The target is a siderophore-interacting protein from Actinomycetes.

Target sequence: TGEPGSWLLVGDETAIPAIRRFAALIPEGTPARIVIETVSAGREVEIDAPVPVEWLHRGEAPAGSALITFLDALTADDAVGTDPFVFIAAEQSIVKPGRALLTRWGVDSANAVVKGYWKRGEAEYHAPH

Starting nanobody, numbered sequentially along the chain: EVQLVESGGGQVETGGSLRLSCQASGSISELWYVAWFRQRPGKEREFVATINRKKGYKTYGSSVKGRFTISRDNAKSTVYLQMNSLKPEDTAVYYCYAKERRRYSWGQGTQVTVSS

Modelled complex:
Amino acid sequence: TGEPGSWLLVGDETAIPAIRRFAALIPEGTPARIVIETVSAGREVEIDAPVPVEWLHRGEAPAGSALITFLDALTADDAVGTDPFVFIAAEQSIVKPGRALLTRWGVDSANAVVKGYWKRGEAEYHAPH
Amino acid sequence: EVQLVESGGGQVETGGSLRLSCQASGSISELWYVAWFRQRPGKEREFVATINRKKGYKTYGSSVKGRFTISRDNAKSTVYLQMNSLKPEDTAVYYCYAKERRRYSWGQGTQVTVSS
């Protein structure tokens, strides 16, 4: 579509470069949320965007677990705004909850990216196209 | 660079209310957003609430949504965090954070303690 009416950017540390690029496109005043999982606060980086990053710190929990908890808690009433663009990328376990969120929010796959960028235990994992 | 001074912290009983203030050294109407973060004992700093420059769009962390309200007064260069229905788990140092397009500033923090 043309310009999105709202933005949801979700990912882990591997998704930070992509999230930076999308965040730079968010017009000031547009509803948006940026949610990033890191191991700890020491892994946070500054991201230039018109909304703050909501950092989730997983500590010793499995990769993706904080993001999955966050995504699973979002209801249909929690949609960021109208006509959202949804970007979700992290360890492979994010794909199922991410697709479930698209269904809950009625987001057409043409307006979303849901990808597993890596898989725990697989050094040469390549995300599906 | 913008300097930020938080105030309004203190001790309050469970169920009580406090209002935090974050006063900026310059106009807050020129900042992209102002946000509150907090650090609970033994935990990492976490997002609490934000208010954007343009039309005041607000976002809240899930643990405070419905109980906390962020607002601003441009004439006083001040952002407020109204904290209602306080719980012991809200005990934390609360930090104000201001973002310009490429620059940012943190305040020194203000302590909130919620007793049983």
């Amino acid at each position: 579509t043309g310009e999105p009416g709202s933005w949801l950017l979700v990912g882990d540390e591997t998704a930070i470069p992509a999230i930076r690029r999308f965040a730079a496109l968010i017009p000031e005043g547009t509803p948006a949320r940026i949610v990033i999982e890191t191991v700890s606060a020491g892994r946070e980086v500054e991201i230039d965007a018109p909304v703050p990053v909501e950092w989730l710190h997983r500590g010793e929990a499995p990769a993706g677990s904080a993001l999955i908890t966050f995504l699973d808690a979002l209801t249909a009433d929690d949609a960021v705004g109208t006509d959202p663009f949804v970007f979700i990328a992290a360890e492979q376990s994010i794909v199922k909850p991410g697709r479930a969120l698209l269904t809950r929010w009625g987001v057409d796959s043409a307006n979303a990216v849901v990808k597993g960028y890596w898989k725990r235990g697989e050094a040469e994992y390549h995300a599906p196209h | 660079e913008v300097q930020l001074v938080e105030s309004g912290g203190g001790q309050v009983e469970t169920g009580g209310s406090l209002r935090l203030s974050c006063q900026a050294s310059g106009s807050i109407s020129e900042l992209w957003y102002v946000a509150w973060f907090r650090q609970r004992p033994g935990k990492e700093r976490e997002f609490v609430a934000t208010i954007n420059r343009k039309k005041g769009y607000k976002t809240y962390g899930s643990s405070v949504k419905g109980r906390f309200t962020i607002s601003r007064d441009n004439a006083k260069s001040t952002v407020y965090l109204q904290m209602n229905s306080l719980k012991p788990e809200d005990t934390a140092v609360y930090y104000c954070y201001a973002k310009e397009r490429r620059r940012y500033s943190w305040g020194q923090g203000t302590q909130v303690t919620v007793s049983s």

All structures and binding changes here are computed predictions, and none has been checked by experiment.

The first candidate, R53Y/R101W, scores far below the starting design. Binder Arg53 in CDR2 forms a salt bridge with target Glu28, while Arg101 in CDR3 only grazes target Asp48. With aromatic rings in their place, the nanobody has no reliable modelled pose. Losing positive charge beside acidic loops is a plausible cause, but the blame cannot be divided between the edits.

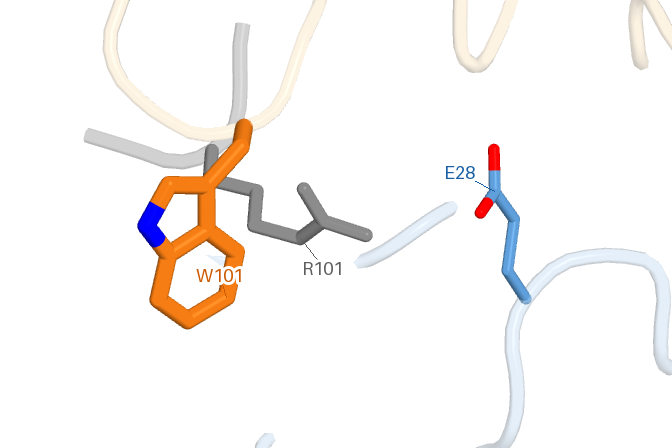
R101W is shown with target Glu28, with the old side chain in gray, the new one in orange and the target in blue. These views use one predicted model apiece and draw its polar contacts as dashes; some don't hold up in repeat predictions, and the text doesn't count them.

N52S is computed to be favorable. Binder Asn52 in CDR2 brushes target Pro50 and Val51, and the smaller serine makes no lasting contact. Nearby, binder Tyr57 gains a hydrogen bond to the backbone of target Val80, so the benefit may be indirect, with the shorter side chain letting the loop settle differently. This candidate becomes the running best.

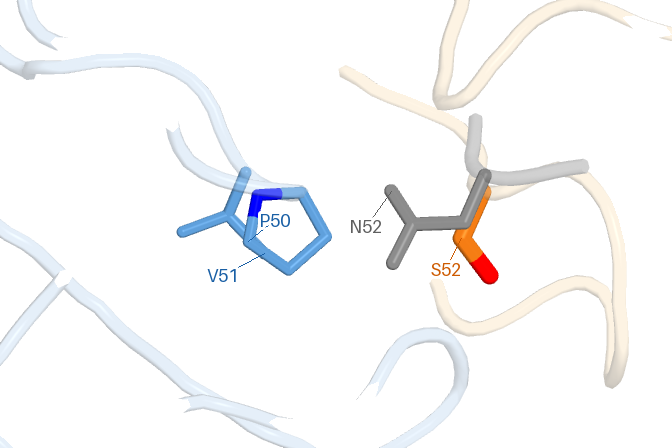
N52S is shown with target Pro50 and Val51.

With K54L, predicted binding is greatly reduced. Binder Lys54 in CDR2 rests against target Glu28 and Gly29, and the leucine variant finds no dependable pose. Although no salt bridge is seen here, a flexible, positive side chain probably suits this acidic spot better than a branched hydrocarbon.

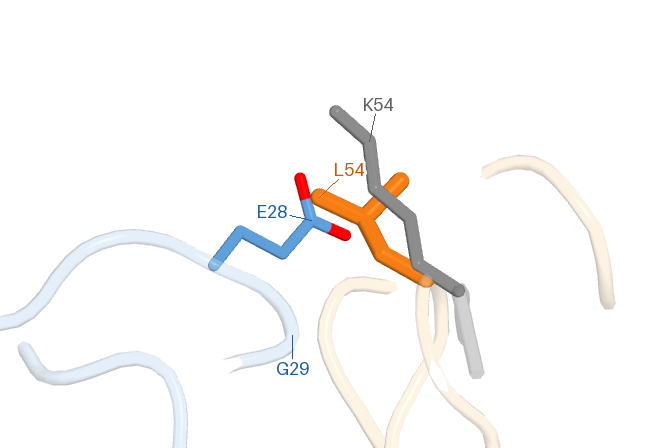
K54L, laid onto the earlier design's pose, is shown with target Glu28 and Gly29.

T59W/K99Y is predicted to destabilize the complex severely. In the running best, Thr59 in CDR2 lies against target Arg33, and Lys99 in CDR3 forms salt bridges with target Glu46 and Asp48. The candidate cannot be placed on the target with confidence. Tyrosine cannot supply lysine's charge, and tryptophan may crowd the threonine's site. Either could be responsible.

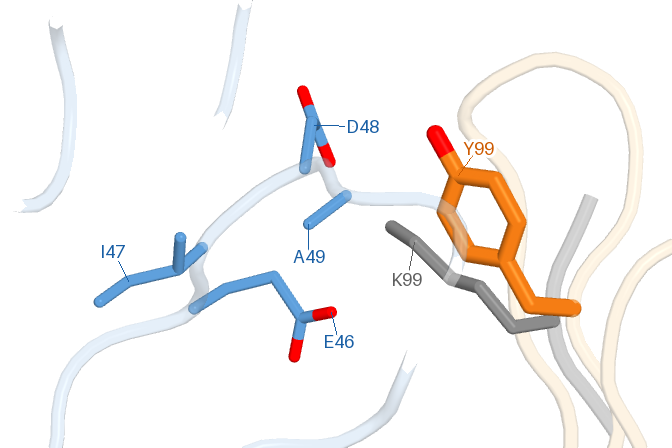
K99Y, laid onto the earlier design's pose, is shown with target Glu46, Ile47, Asp48 and Ala49.

L31G scores far below the running best. Binder Leu31 in CDR1 hardly reaches target Glu28, so its contacts do not explain why the pose becomes uncertain. Glycine removes the side chain and frees the backbone, which may unsettle the loop that presents binder Trp32 and Tyr33.

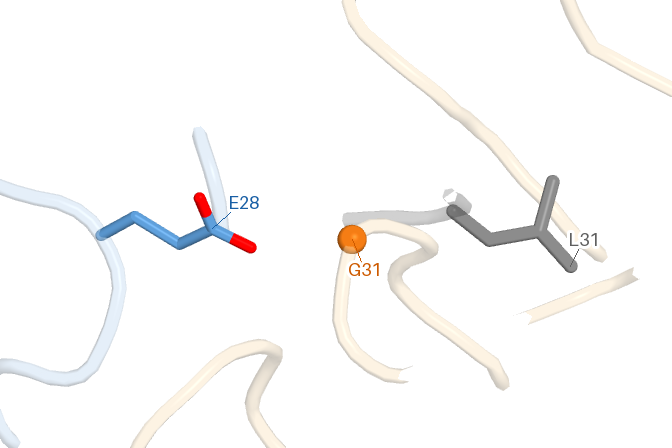
L31G, laid onto the earlier design's pose, is shown with target Glu28.

T59D is computed to be strongly unfavorable. Binder Thr59 leans on target Arg33, and an aspartate might seem a natural partner for arginine, yet no convincing pose emerges. Target Glu54 is also nearby and may repel the new carboxylate. A charge has to suit its whole neighborhood.

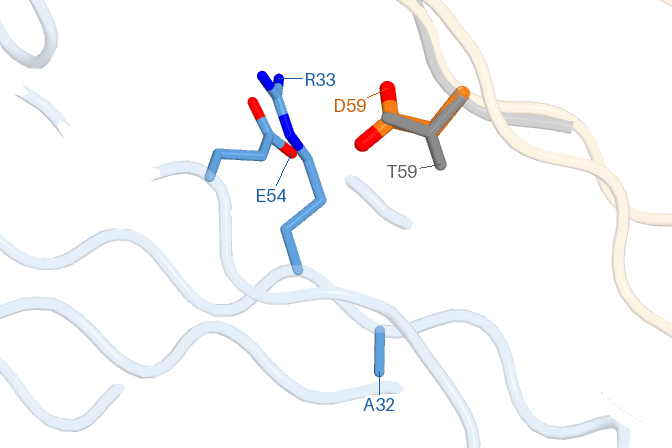
T59D, laid onto the earlier design's pose, is shown with target Ala32, Arg33 and Glu54.

Predicted binding is reduced by Y104N. The ring of binder Tyr104 in CDR3 packs against target Glu46, which the shorter asparagine scarcely reaches. Binder Tyr97 also loses its hydrogen bond to that glutamate. The ring therefore seems both to provide contact surface and to support a neighboring interaction.

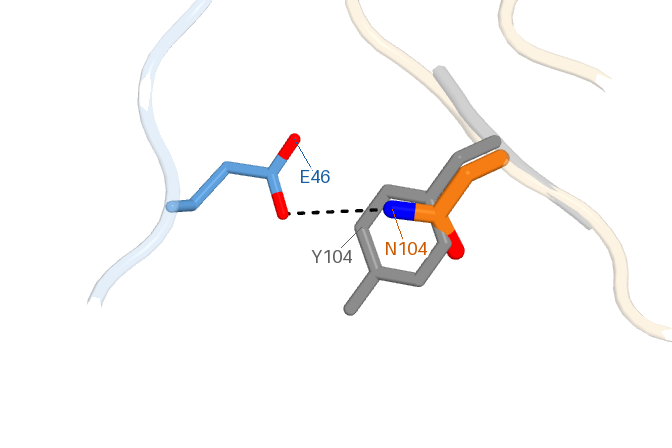
Y104N is shown with target Glu46.

K99E is predicted to destabilize the complex greatly. It puts a negative charge where binder Lys99 pairs with target Glu46 and Asp48, and the model no longer settles on a pose. Attraction presumably turns into repulsion. Because this edit is made alone, it gives more direct evidence for the value of the lysine than T59W/K99Y does.

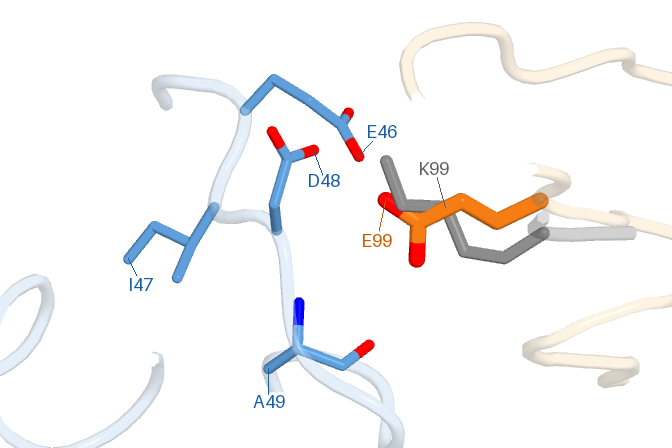
K99E, laid onto the earlier design's pose, is shown with target Glu46, Ile47, Asp48 and Ala49.

Y33W/Y57F scores above the running best. In CDR1, Trp33 keeps the tyrosine's packing against target Pro50, Val51 and Pro52 and adds a hydrogen bond to the backbone of Ala49. Tryptophan suits such a stretch, offering a broad face to nonpolar side chains and an NH to exposed carbonyls. In CDR2, Phe57 gives up the hydrogen bond to target Val80 but now packs against Ala32 and Val80 as well as Pro31.

Elsewhere, binder Tyr104 gains a hydrogen bond to the backbone of target Ile47. Binder Trp32 loses its packing with target Glu28 and Asp48, as does binder Phe47 with target Pro52. Neither edit can be credited separately, and both join Ser52 in the new running best.

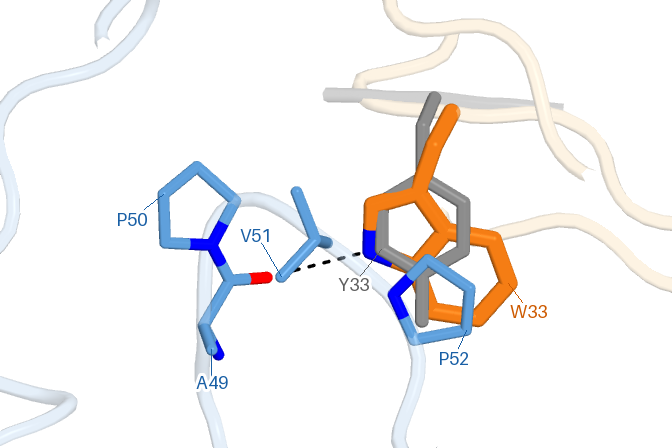
Y33W is shown with target Ala49, Pro50, Val51 and Pro52.

K55N/F57M is computed to be unfavorable. Binder Lys55 in CDR2 only skims target Gly29, whereas asparagine forms a hydrogen bond to its backbone. Meanwhile, Met57 contacts target Thr30 and Pro31 but loses the phenylalanine's hold on Ala32 and Val80. The new hydrogen bond may not make up for the lost ring or the lost positive charge, though the two effects are not separated.

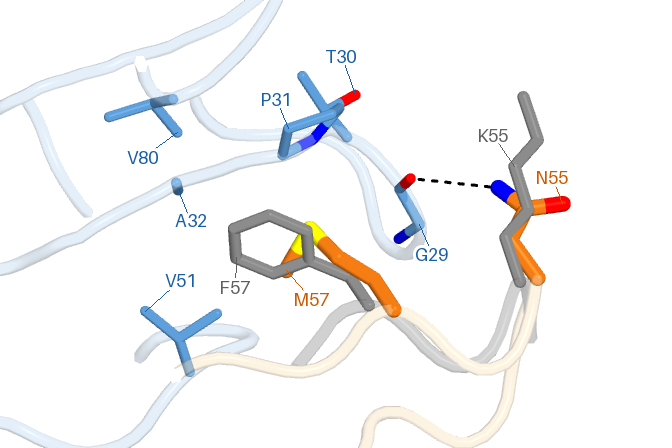
K55N/F57M is shown with target Gly29, Thr30, Pro31, Ala32, Val51 and Val80.

R53D scores below the running best. The salt bridge from binder Arg53 to target Glu28 gives way to like charges close together, and the pose shifts. Binder Trp32 leaves target Ala49 and Pro50, and binder Trp33 moves its backbone hydrogen bond from Ala49 to Pro50. Binder Ala35 now touches target Pro52, and binder Thr59 bonds to target Glu54, but these gains apparently do not offset the disruption.

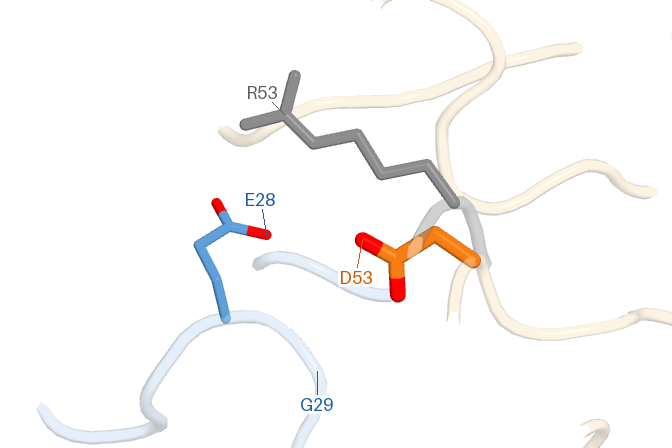
R53D is shown with target Glu28 and Gly29.

With W32E, predicted binding is improved. Binder Trp32 in CDR1 lies against target Ala49 and Pro50. Glutamate keeps only the Pro50 packing and sits near the like charges of target Glu28 and Asp48, so its own contacts do not account for the gain. However, binder Ala35 now meets target Pro52, and binder Tyr97 has its hydrogen bond to target Glu46 again. Perhaps removing the bulky ring lets the rest of the nanobody sit better. The edit is carried into the running best.

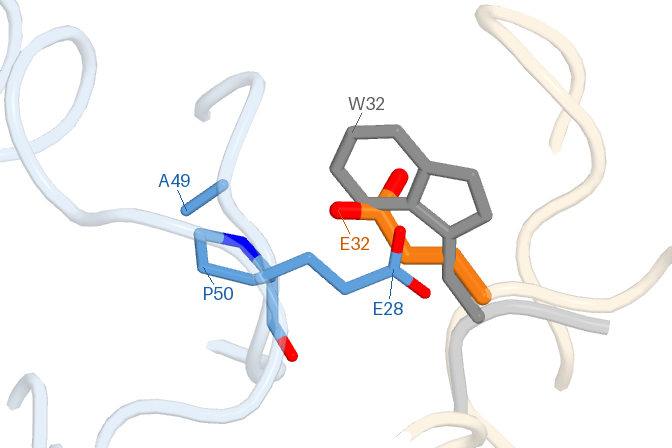
W32E is shown with target Glu28, Ala49 and Pro50.

S52A leaves predicted binding essentially unchanged. Serine and alanine at this CDR2 position both make only glancing contact with target Pro50. This suggests that small size matters more here than the hydroxyl group. The running best keeps Ser52.

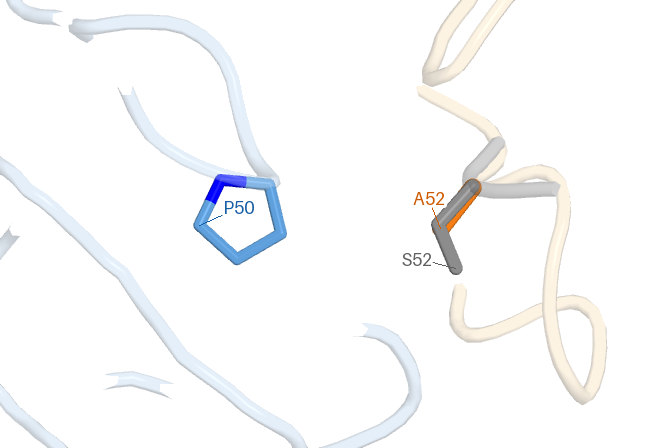
S52A is shown with target Pro50.

K99H/Y104R is computed to be highly unfavorable. Binder Lys99 forms a salt bridge with target Asp48, while binder Tyr104 rests on target Glu46 and bonds to the backbone of Ile47. Replacing both leaves no trustworthy pose. Histidine is shorter than lysine and mostly neutral, and an arginine at 104 does not rescue the candidate. The result agrees with earlier losses at both positions without isolating either.

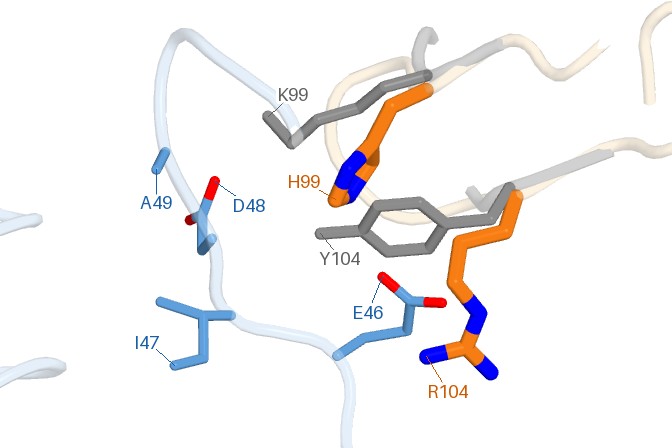
K99H/Y104R, laid onto the earlier design's pose, is shown with target Glu46, Ile47, Asp48 and Ala49.

R53S/T59H is predicted to destabilize the complex. Binder Ser53 makes no persistent contact, so the salt bridge to target Glu28 is gone. Binder His59 stays against target Arg33 and adds a hydrogen bond to Glu54, and binder Phe57 picks up target Val51. The lost salt bridge is the likelier cause, since every candidate without Arg53 scores lower, but histidine is not tested alone.

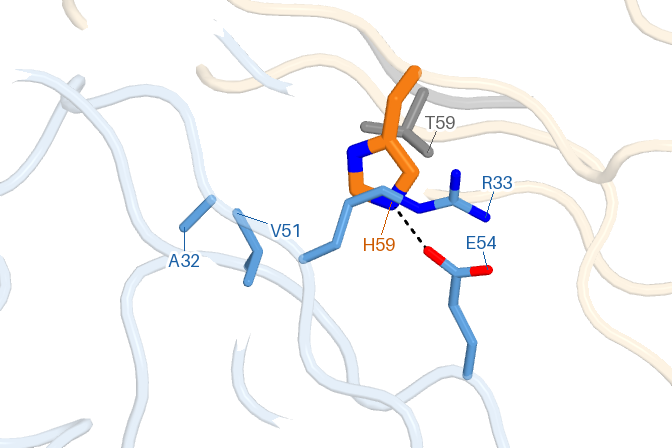
T59H is shown with target Ala32, Arg33, Val51 and Glu54.

The best design overall carries W32E/Y33W/N52S/Y57F. It scores far above the starting nanobody, and its interface is predicted with confidence.

Final sequence: EVQLVESGGGQVETGGSLRLSCQASGSISELEWVAWFRQRPGKEREFVATISRKKGFKTYGSSVKGRFTISRDNAKSTVYLQMNSLKPEDTAVYYCYAKERRRYSWGQGTQVTVSS

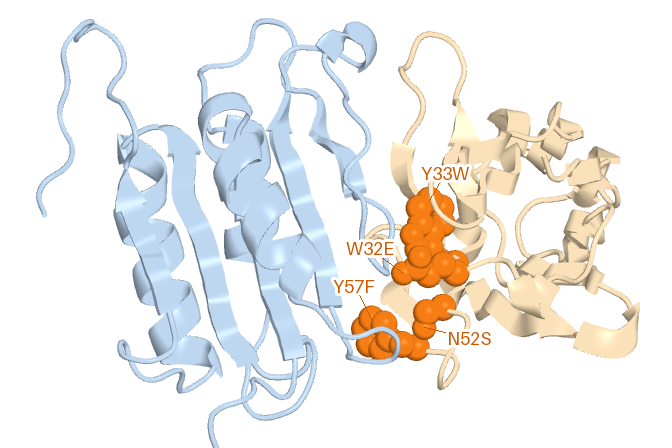
The whole final complex is shown with the target in pale blue, the binder in pale orange and the side chains that differ from the start as orange spheres.

For this target, the predictions favor positive side chains facing the acidic loops: binder Arg53 and Lys54 at target Glu28, and binder Lys99 at target Asp48, where Arg102 also forms a salt bridge in the final model. They favor aromatic rings at binder positions 33, 57 and 104. Trp33 covers target Pro50 to Pro52 and bonds to the backbone, Phe57 fits against target Pro31, Ala32 and Val80, and Tyr104 joins Tyr97 at target Glu46. The support for Trp33 and Phe57 comes from changing them together. Framework Glu44, at target Ala41 and His57, and framework Lys65, at target Asp78, also make contacts but remain untested.

The predictions also favor a small residue at binder position 52, glutamate over tryptophan at 32, and keeping Leu31 and Thr59. They argue against acidic residues at 53, 59 and 99, leucine at 54, glycine at 31, and giving up an established salt bridge or ring contact for a new hydrogen bond.